User: The target is a TfoX-like protein from Roseobacteraceae: MALGDSDIAFALELFEPLGDLTTRRMFGGMAIYHQGVIFALLRSDATLLLKAEGDFRARLEADGWDRWTHTRKNGTETSMPYYIIPSEVLDDPESASDLARASLDSR

The starting antibody Fv, with heavy (HC) and light (LC) chains each numbered sequentially: VH: QVQLVQSGAEVKKPGASVKVSCKASGYDFLLSYIHWVRQAPGQGLEWIGKILPFVRATHFNQKFEDRATLTVDRSTSTVYMELSSLRSEDTAVYYCAKQKKYIMDYWGQGTTVTVSS VL: DIQMTQSPSSLSASVGDRVTITCRTSGNINNKLAWYQQKPGKAPKLLIYNANTLEDAVPSRFSGSGSGTDYTLTISSLQPEDFATYYCQHYSGTSTTFGGGTKVEIK

Reply: All structures and effects here are computed predictions, and none has been confirmed by experiment.

User: What does HC V55W + K101H + Y102H do?

Reply: Predicted binding is weaker. Originally, HC Val55 grazes target Phe56, Asp98, Leu99 and Ala102, while HC Lys101 and Tyr102 in CDR-H3 rest on target Asp91 and Pro93. The variant has no reliable pose, so its contacts are unknown and no single replacement can be blamed.

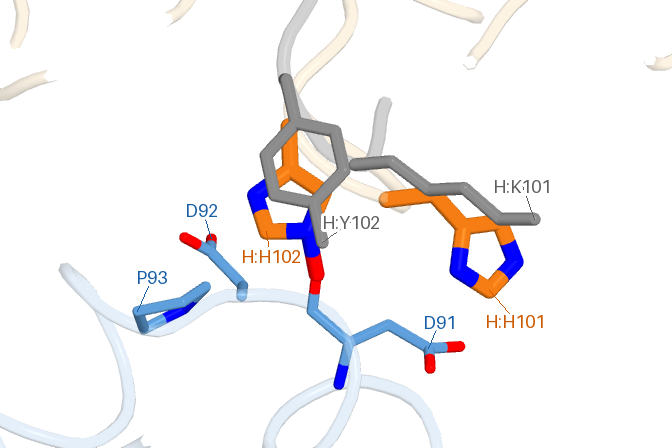
HC Y102H + K101H near target Asp91, Asp92 and Pro93, with old side chains gray, new ones orange and target residues blue. Each close-up shows one of several predicted models, with close polar atoms joined by dashes; a bond that most other predictions lack is treated as absent in the text.

User: What about HC K50L?

Reply: Predicted affinity decreases. HC Lys50 in CDR-H2 forms a salt bridge with target Glu94. Uncharged leucine cannot replace it, which probably explains the loss, although the new pose is uncertain.

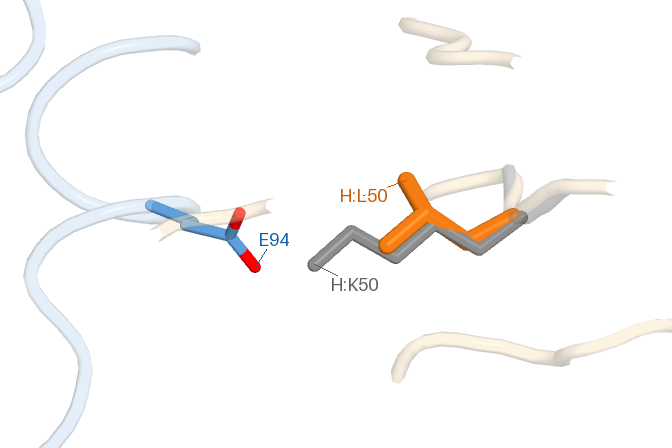
HC K50L near target Glu94, laid onto the earlier design's pose.

User: How does HC Y33L + L52F + F54L fare?

Reply: It is predicted to be harmful. HC Tyr33 in CDR-H1 hydrogen-bonds to target Asp98 and the backbone of Glu94 and Ser95. In CDR-H2, HC Leu52 touches target Ser95, and HC Phe54 lies against target Arg59, Leu60, Asp63 and Leu99. Leucine cannot make tyrosine's side-chain hydrogen bonds, but without a dependable pose the cause stays open.

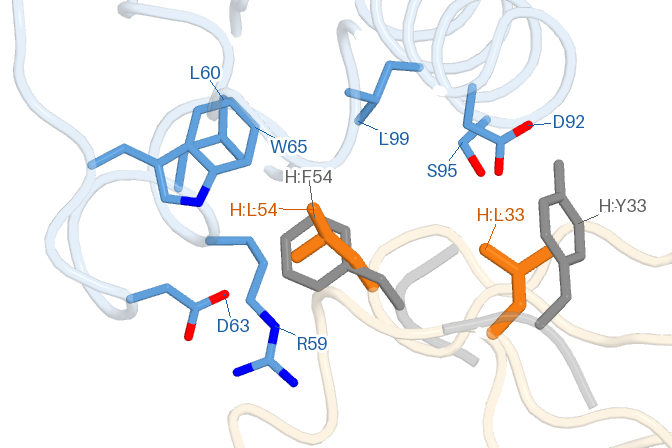
HC F54L + Y33L near target Arg59, Asp63, Ser95 and Leu99.

User: And HC V55I + LC T94E?

Reply: Predicted binding is weaker, with no clear pose. LC Thr94 in CDR-L3 touches target Glu94 and shares a backbone hydrogen bond with it. Glutamate there could repel that acid, though the larger HC Ile55 may also contribute.

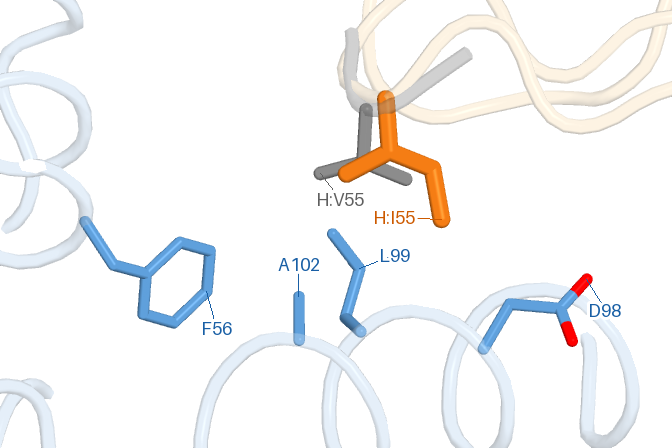
HC V55I near target Phe56, Asp98, Leu99 and Ala102.

User: What happens with HC Y33N + LC T94I?

Reply: Predicted affinity drops. Both original residues touch target Glu94. Asparagine shortens the reach of one and isoleucine removes the other's hydroxyl, but the complex is too uncertain to separate their effects.

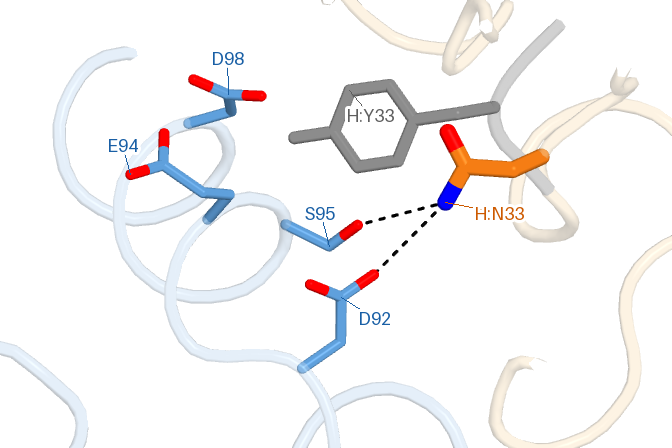
HC Y33N near target Glu94, Ser95 and Asp98.

User: What of HC Y33I + F54L + Q99E?

Reply: This is predicted to be harmful and yields no trustworthy pose. Besides removing two contacting rings, it replaces HC Gln99, which hydrogen-bonds from CDR-H3 to target Asp92. A negative charge beside that aspartate is one plausible problem.

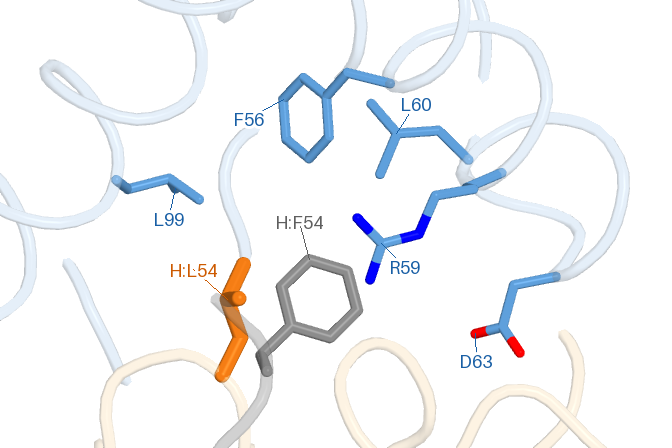
HC F54L near target Arg59, Leu60, Asp63 and Leu99.

User: What does HC V55I do alone?

Reply: Predicted binding is weaker. Valine only brushes the patch around target Phe56 and Leu99, yet an extra carbon does not help. Fit may matter more than hydrophobic bulk here, though no reliable pose shows why.

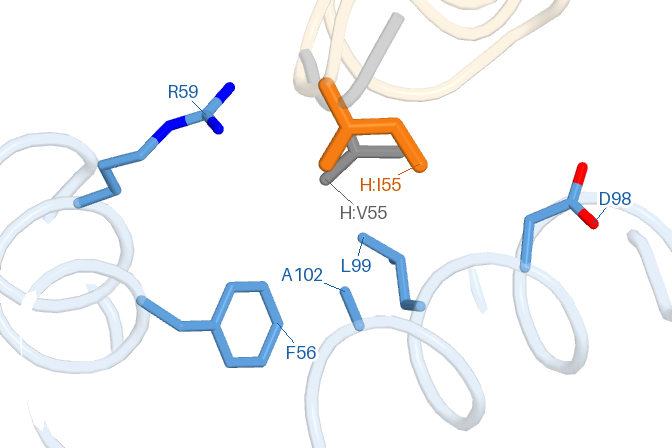
HC V55I near target Phe56, Arg59, Leu99 and Ala102.

User: How about HC L52I + A57Q?

Reply: Predicted affinity decreases. HC Leu52 and Ala57 sit against target Ser95 and Asp98, on one helix. The replacements alter branching and length, but the variant's placement is doubtful and the contacts do not explain the result.

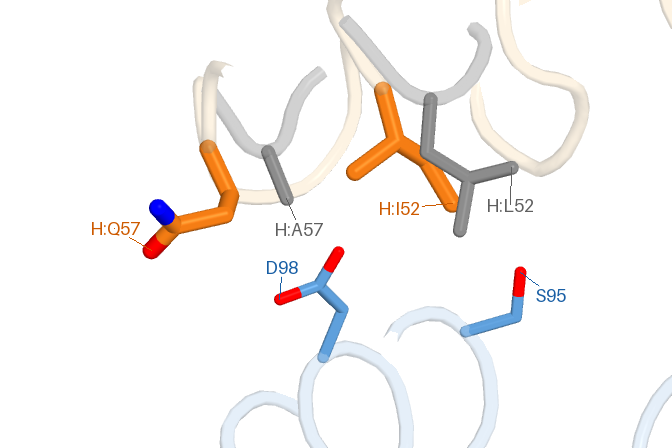
HC L52I + A57Q near target Ser95 and Asp98.

User: And HC Y33Q + F54L?

Reply: The pair is predicted to be harmful, so the starting design remains the current lead. Glutamine can hydrogen-bond and leucine is hydrophobic, but they may not reproduce the rings' contacts around target Asp98 and Leu99 in this setting. No firm pose emerges.

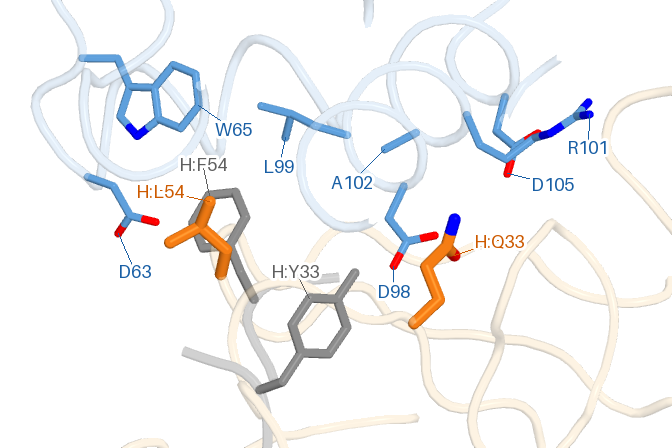
HC F54L + Y33Q near target Asp63, Trp65, Asp98 and Leu99.

User: What does HC Q99R do?

Reply: Predicted binding is stronger, and this becomes the current lead. Glutamine's hydrogen bond to target Asp92 gives way to salt bridges with both Asp92 and Glu94. Arginine's long, positive side chain appears well suited to these neighboring acids.

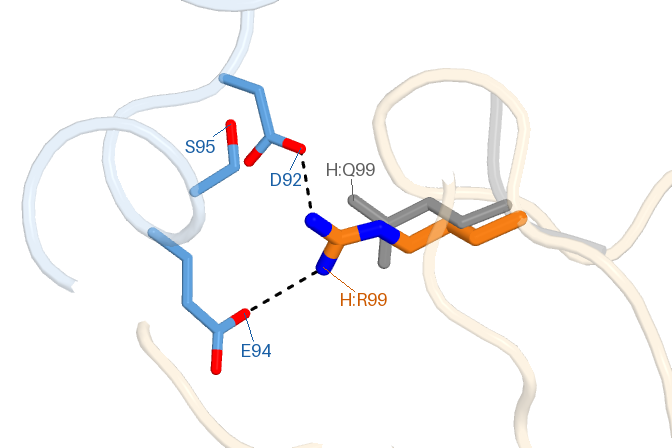
HC Q99R near target Asp92, Glu94 and Ser95.

User: On that lead, what about HC L30I + L52V + F54Y?

Reply: Predicted affinity falls sharply. HC Leu30 in CDR-H1 only skims target Asp63, while HC Leu52 and Phe54 rest on the target's helices. The replacements look conservative, yet no credible pose remains to explain the loss.

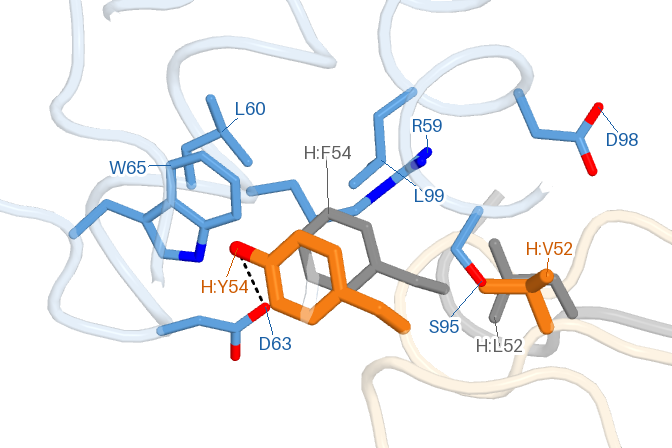
HC F54Y + L52V near target Arg59, Asp63, Ser95 and Leu99.

User: And HC A57P?

Reply: Predicted binding is much weaker. HC Ala57 lies against target Asp98. Proline restricts the backbone and lacks an amide hydrogen, so it may distort CDR-H2, though the new pose is unresolved.

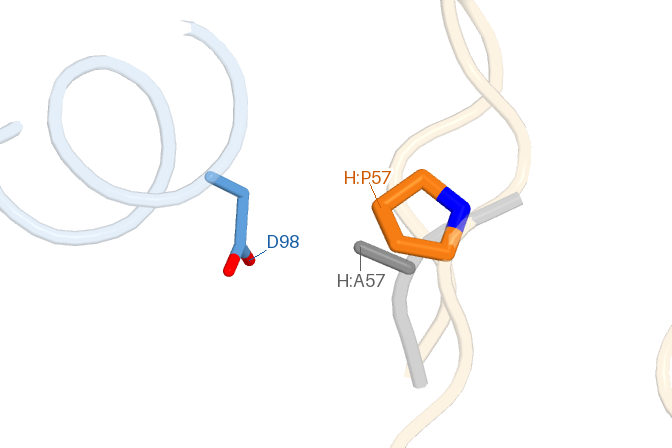
HC A57P near target Asp98.

User: How does HC K101R + LC T94I fare?

Reply: It is predicted to be very harmful. HC Lys101 touches target Asp91, and LC Thr94 touches target Glu94. Arginine keeps the positive charge, whereas isoleucine puts a nonpolar group beside an acid. That casts suspicion on LC T94I, but it is not isolated and the pose is unreliable.

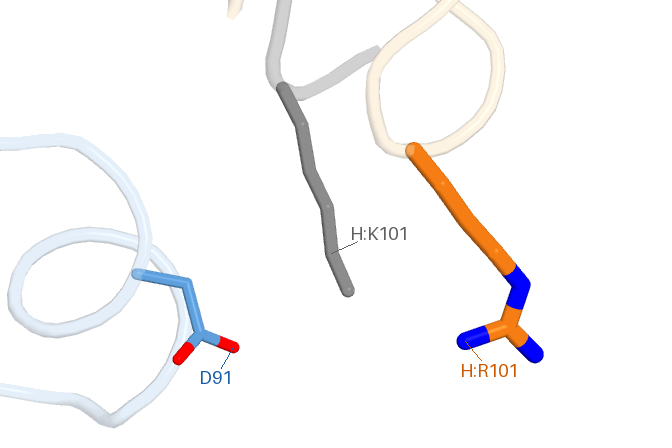
HC K101R near target Asp91, laid onto the earlier design's pose.

User: What about HC D28N + K101R + I103A?

Reply: Predicted affinity decreases greatly, with no dependable pose. HC Asp28 in CDR-H1 sits near the like-charged target Glu88, HC Lys101 meets target Asp91, and HC Ile103 has no steady target contact. Removing a repulsion would ordinarily help, so these contacts do not explain the outcome.

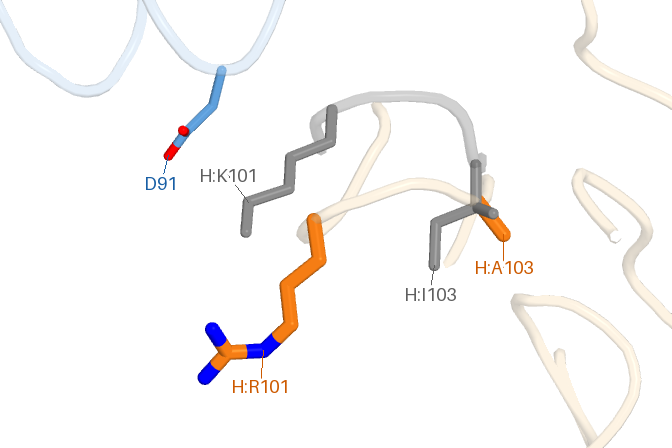
HC K101R + I103A near target Asp91, laid onto the earlier design's pose.

User: And HC L52S + F54L?

Reply: Predicted binding is far weaker. Both CDR-H2 side chains shrink, and serine gives up hydrophobic surface beside target Ser95. Together they may leave too little packing, although the variant cannot be placed with confidence.

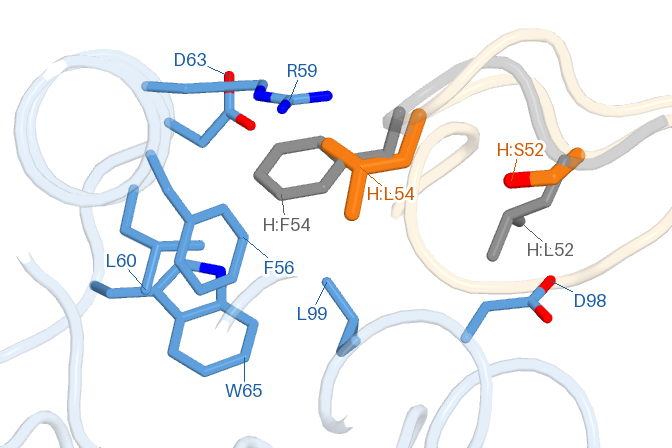
HC F54L + L52S near target Arg59, Asp63, Asp98 and Leu99.

User: What happens with HC Y33N + F54L + A57E?

Reply: Predicted affinity increases, making this the current lead. HC Asn33 keeps tyrosine's contact with target Glu94 and its hydrogen bond to Asp98, but loses the backbone bonds. HC Leu54 retains only the contact with target Asp63, and HC Glu57 trades packing on target Asp98 for a like-charge approach.

Elsewhere, HC Leu31 gains contacts with target Pro86 and Val89 and a backbone hydrogen bond to Ser95. HC Leu52 leaves target Ser95, HC His59 loses its bond to target Asp98, and HC Arg74 stops touching target Arg59. The gain may come from the binder settling differently, and no one replacement earns the credit.

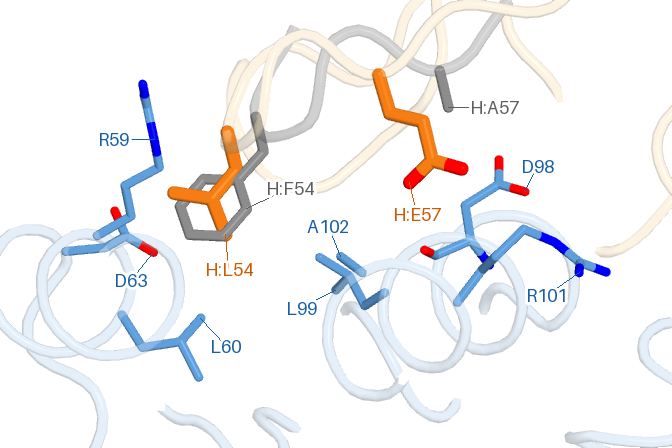
HC F54L + A57E near target Arg59, Asp63, Asp98 and Leu99.

User: From there, what does HC K101R + I103A do?

Reply: It is predicted to be helpful and is carried forward. HC Lys101 had come to rest on target Pro93, whereas arginine lies against target Asp91, forming a salt bridge and a hydrogen bond to its backbone. Position 103 has no steady target contact before or after. The arginine contacts are a plausible cause, but the pair is not separated. It also appears in a losing round alongside HC D28N on an earlier lead, so context seems to matter.

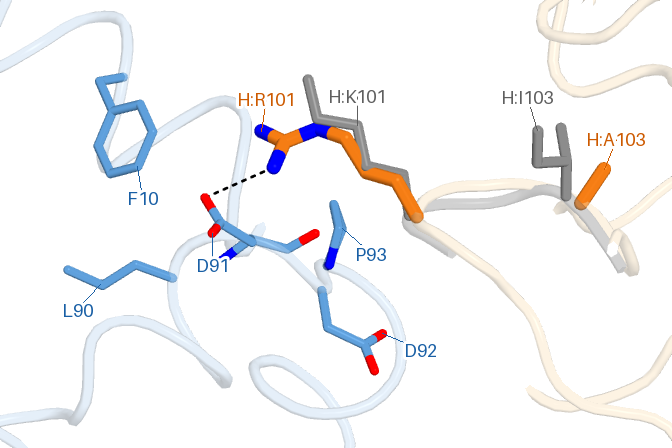
HC K101R + I103A near target Leu90, Asp91, Asp92 and Pro93.

User: And HC H59K?

Reply: Predicted binding is essentially unchanged, and the current lead stays. HC His59 in CDR-H2 only grazes target Asp98, and lysine makes no steady contact. A positive charge apparently adds little unless it reaches a partner.

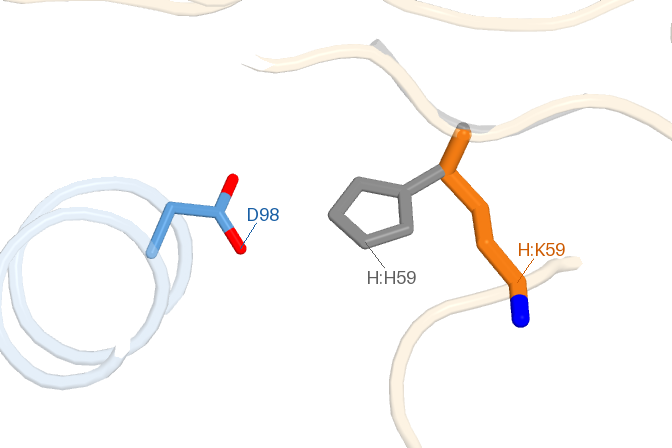
HC H59K near target Asp98.

User: Which design is best overall?

Reply: The one carrying HC Y33N + F54L + A57E + Q99R + K101R + I103A, with LC unchanged. Its predicted binding is much stronger than the starting design's, and its modelled interface is moderately confident.

Its sequence is: VH: QVQLVQSGAEVKKPGASVKVSCKASGYDFLLSNIHWVRQAPGQGLEWIGKILPLVRETHFNQKFEDRATLTVDRSTSTVYMELSSLRSEDTAVYYCAKRKRYAMDYWGQGTTVTVSS VL: DIQMTQSPSSLSASVGDRVTITCRTSGNINNKLAWYQQKPGKAPKLLIYNANTLEDAVPSRFSGSGSGTDYTLTISSLQPEDFATYYCQHYSGTSTTFGGGTKVEIK

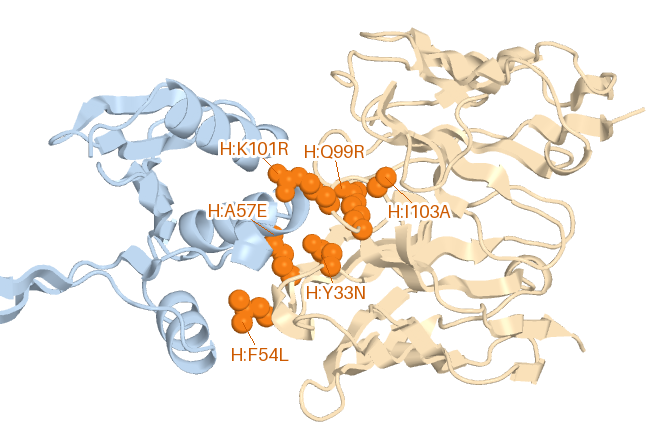
The whole final complex, with the target pale blue, the binder pale orange and side chains that differ from the start as orange spheres.

User: What does this target want from a binder?

Reply: The predictions favor positive side chains that reach the target's acidic stretch from Asp91 to Asp98. In the final model, HC Arg101 pairs with target Asp91, HC Arg99 with Glu94, and HC Lys50 with both Glu94 and Asp98. The evidence is clearest for Arg99 and Lys50, where single replacements isolate the effect. Polar HC Ser32, Asn33 and His35 add hydrogen bonds to target Asp92, Asp98 and Glu94, respectively.

Beside these, the predictions favor medium-sized hydrophobic residues. HC Leu31 covers target Pro86, Glu88 and Val89, HC Leu52 and Val55 meet target Leu99, and Val55 also touches target Phe56. HC Leu54 rests on target Arg59, Asp63 and Trp65. The smaller residues at HC 33 and 54 help only in one combination, alongside Glu57 and Arg99.

They disfavor removing the charge at HC 50, enlarging HC Val55 and placing proline at HC 57. Every round that changes HC Leu52 or LC Thr94 also lowers predicted affinity, though always alongside other replacements. Like charges remain, including HC Asp28 near target Glu88 and HC Glu57 near target Asp105, but nothing here shows that removing them helps.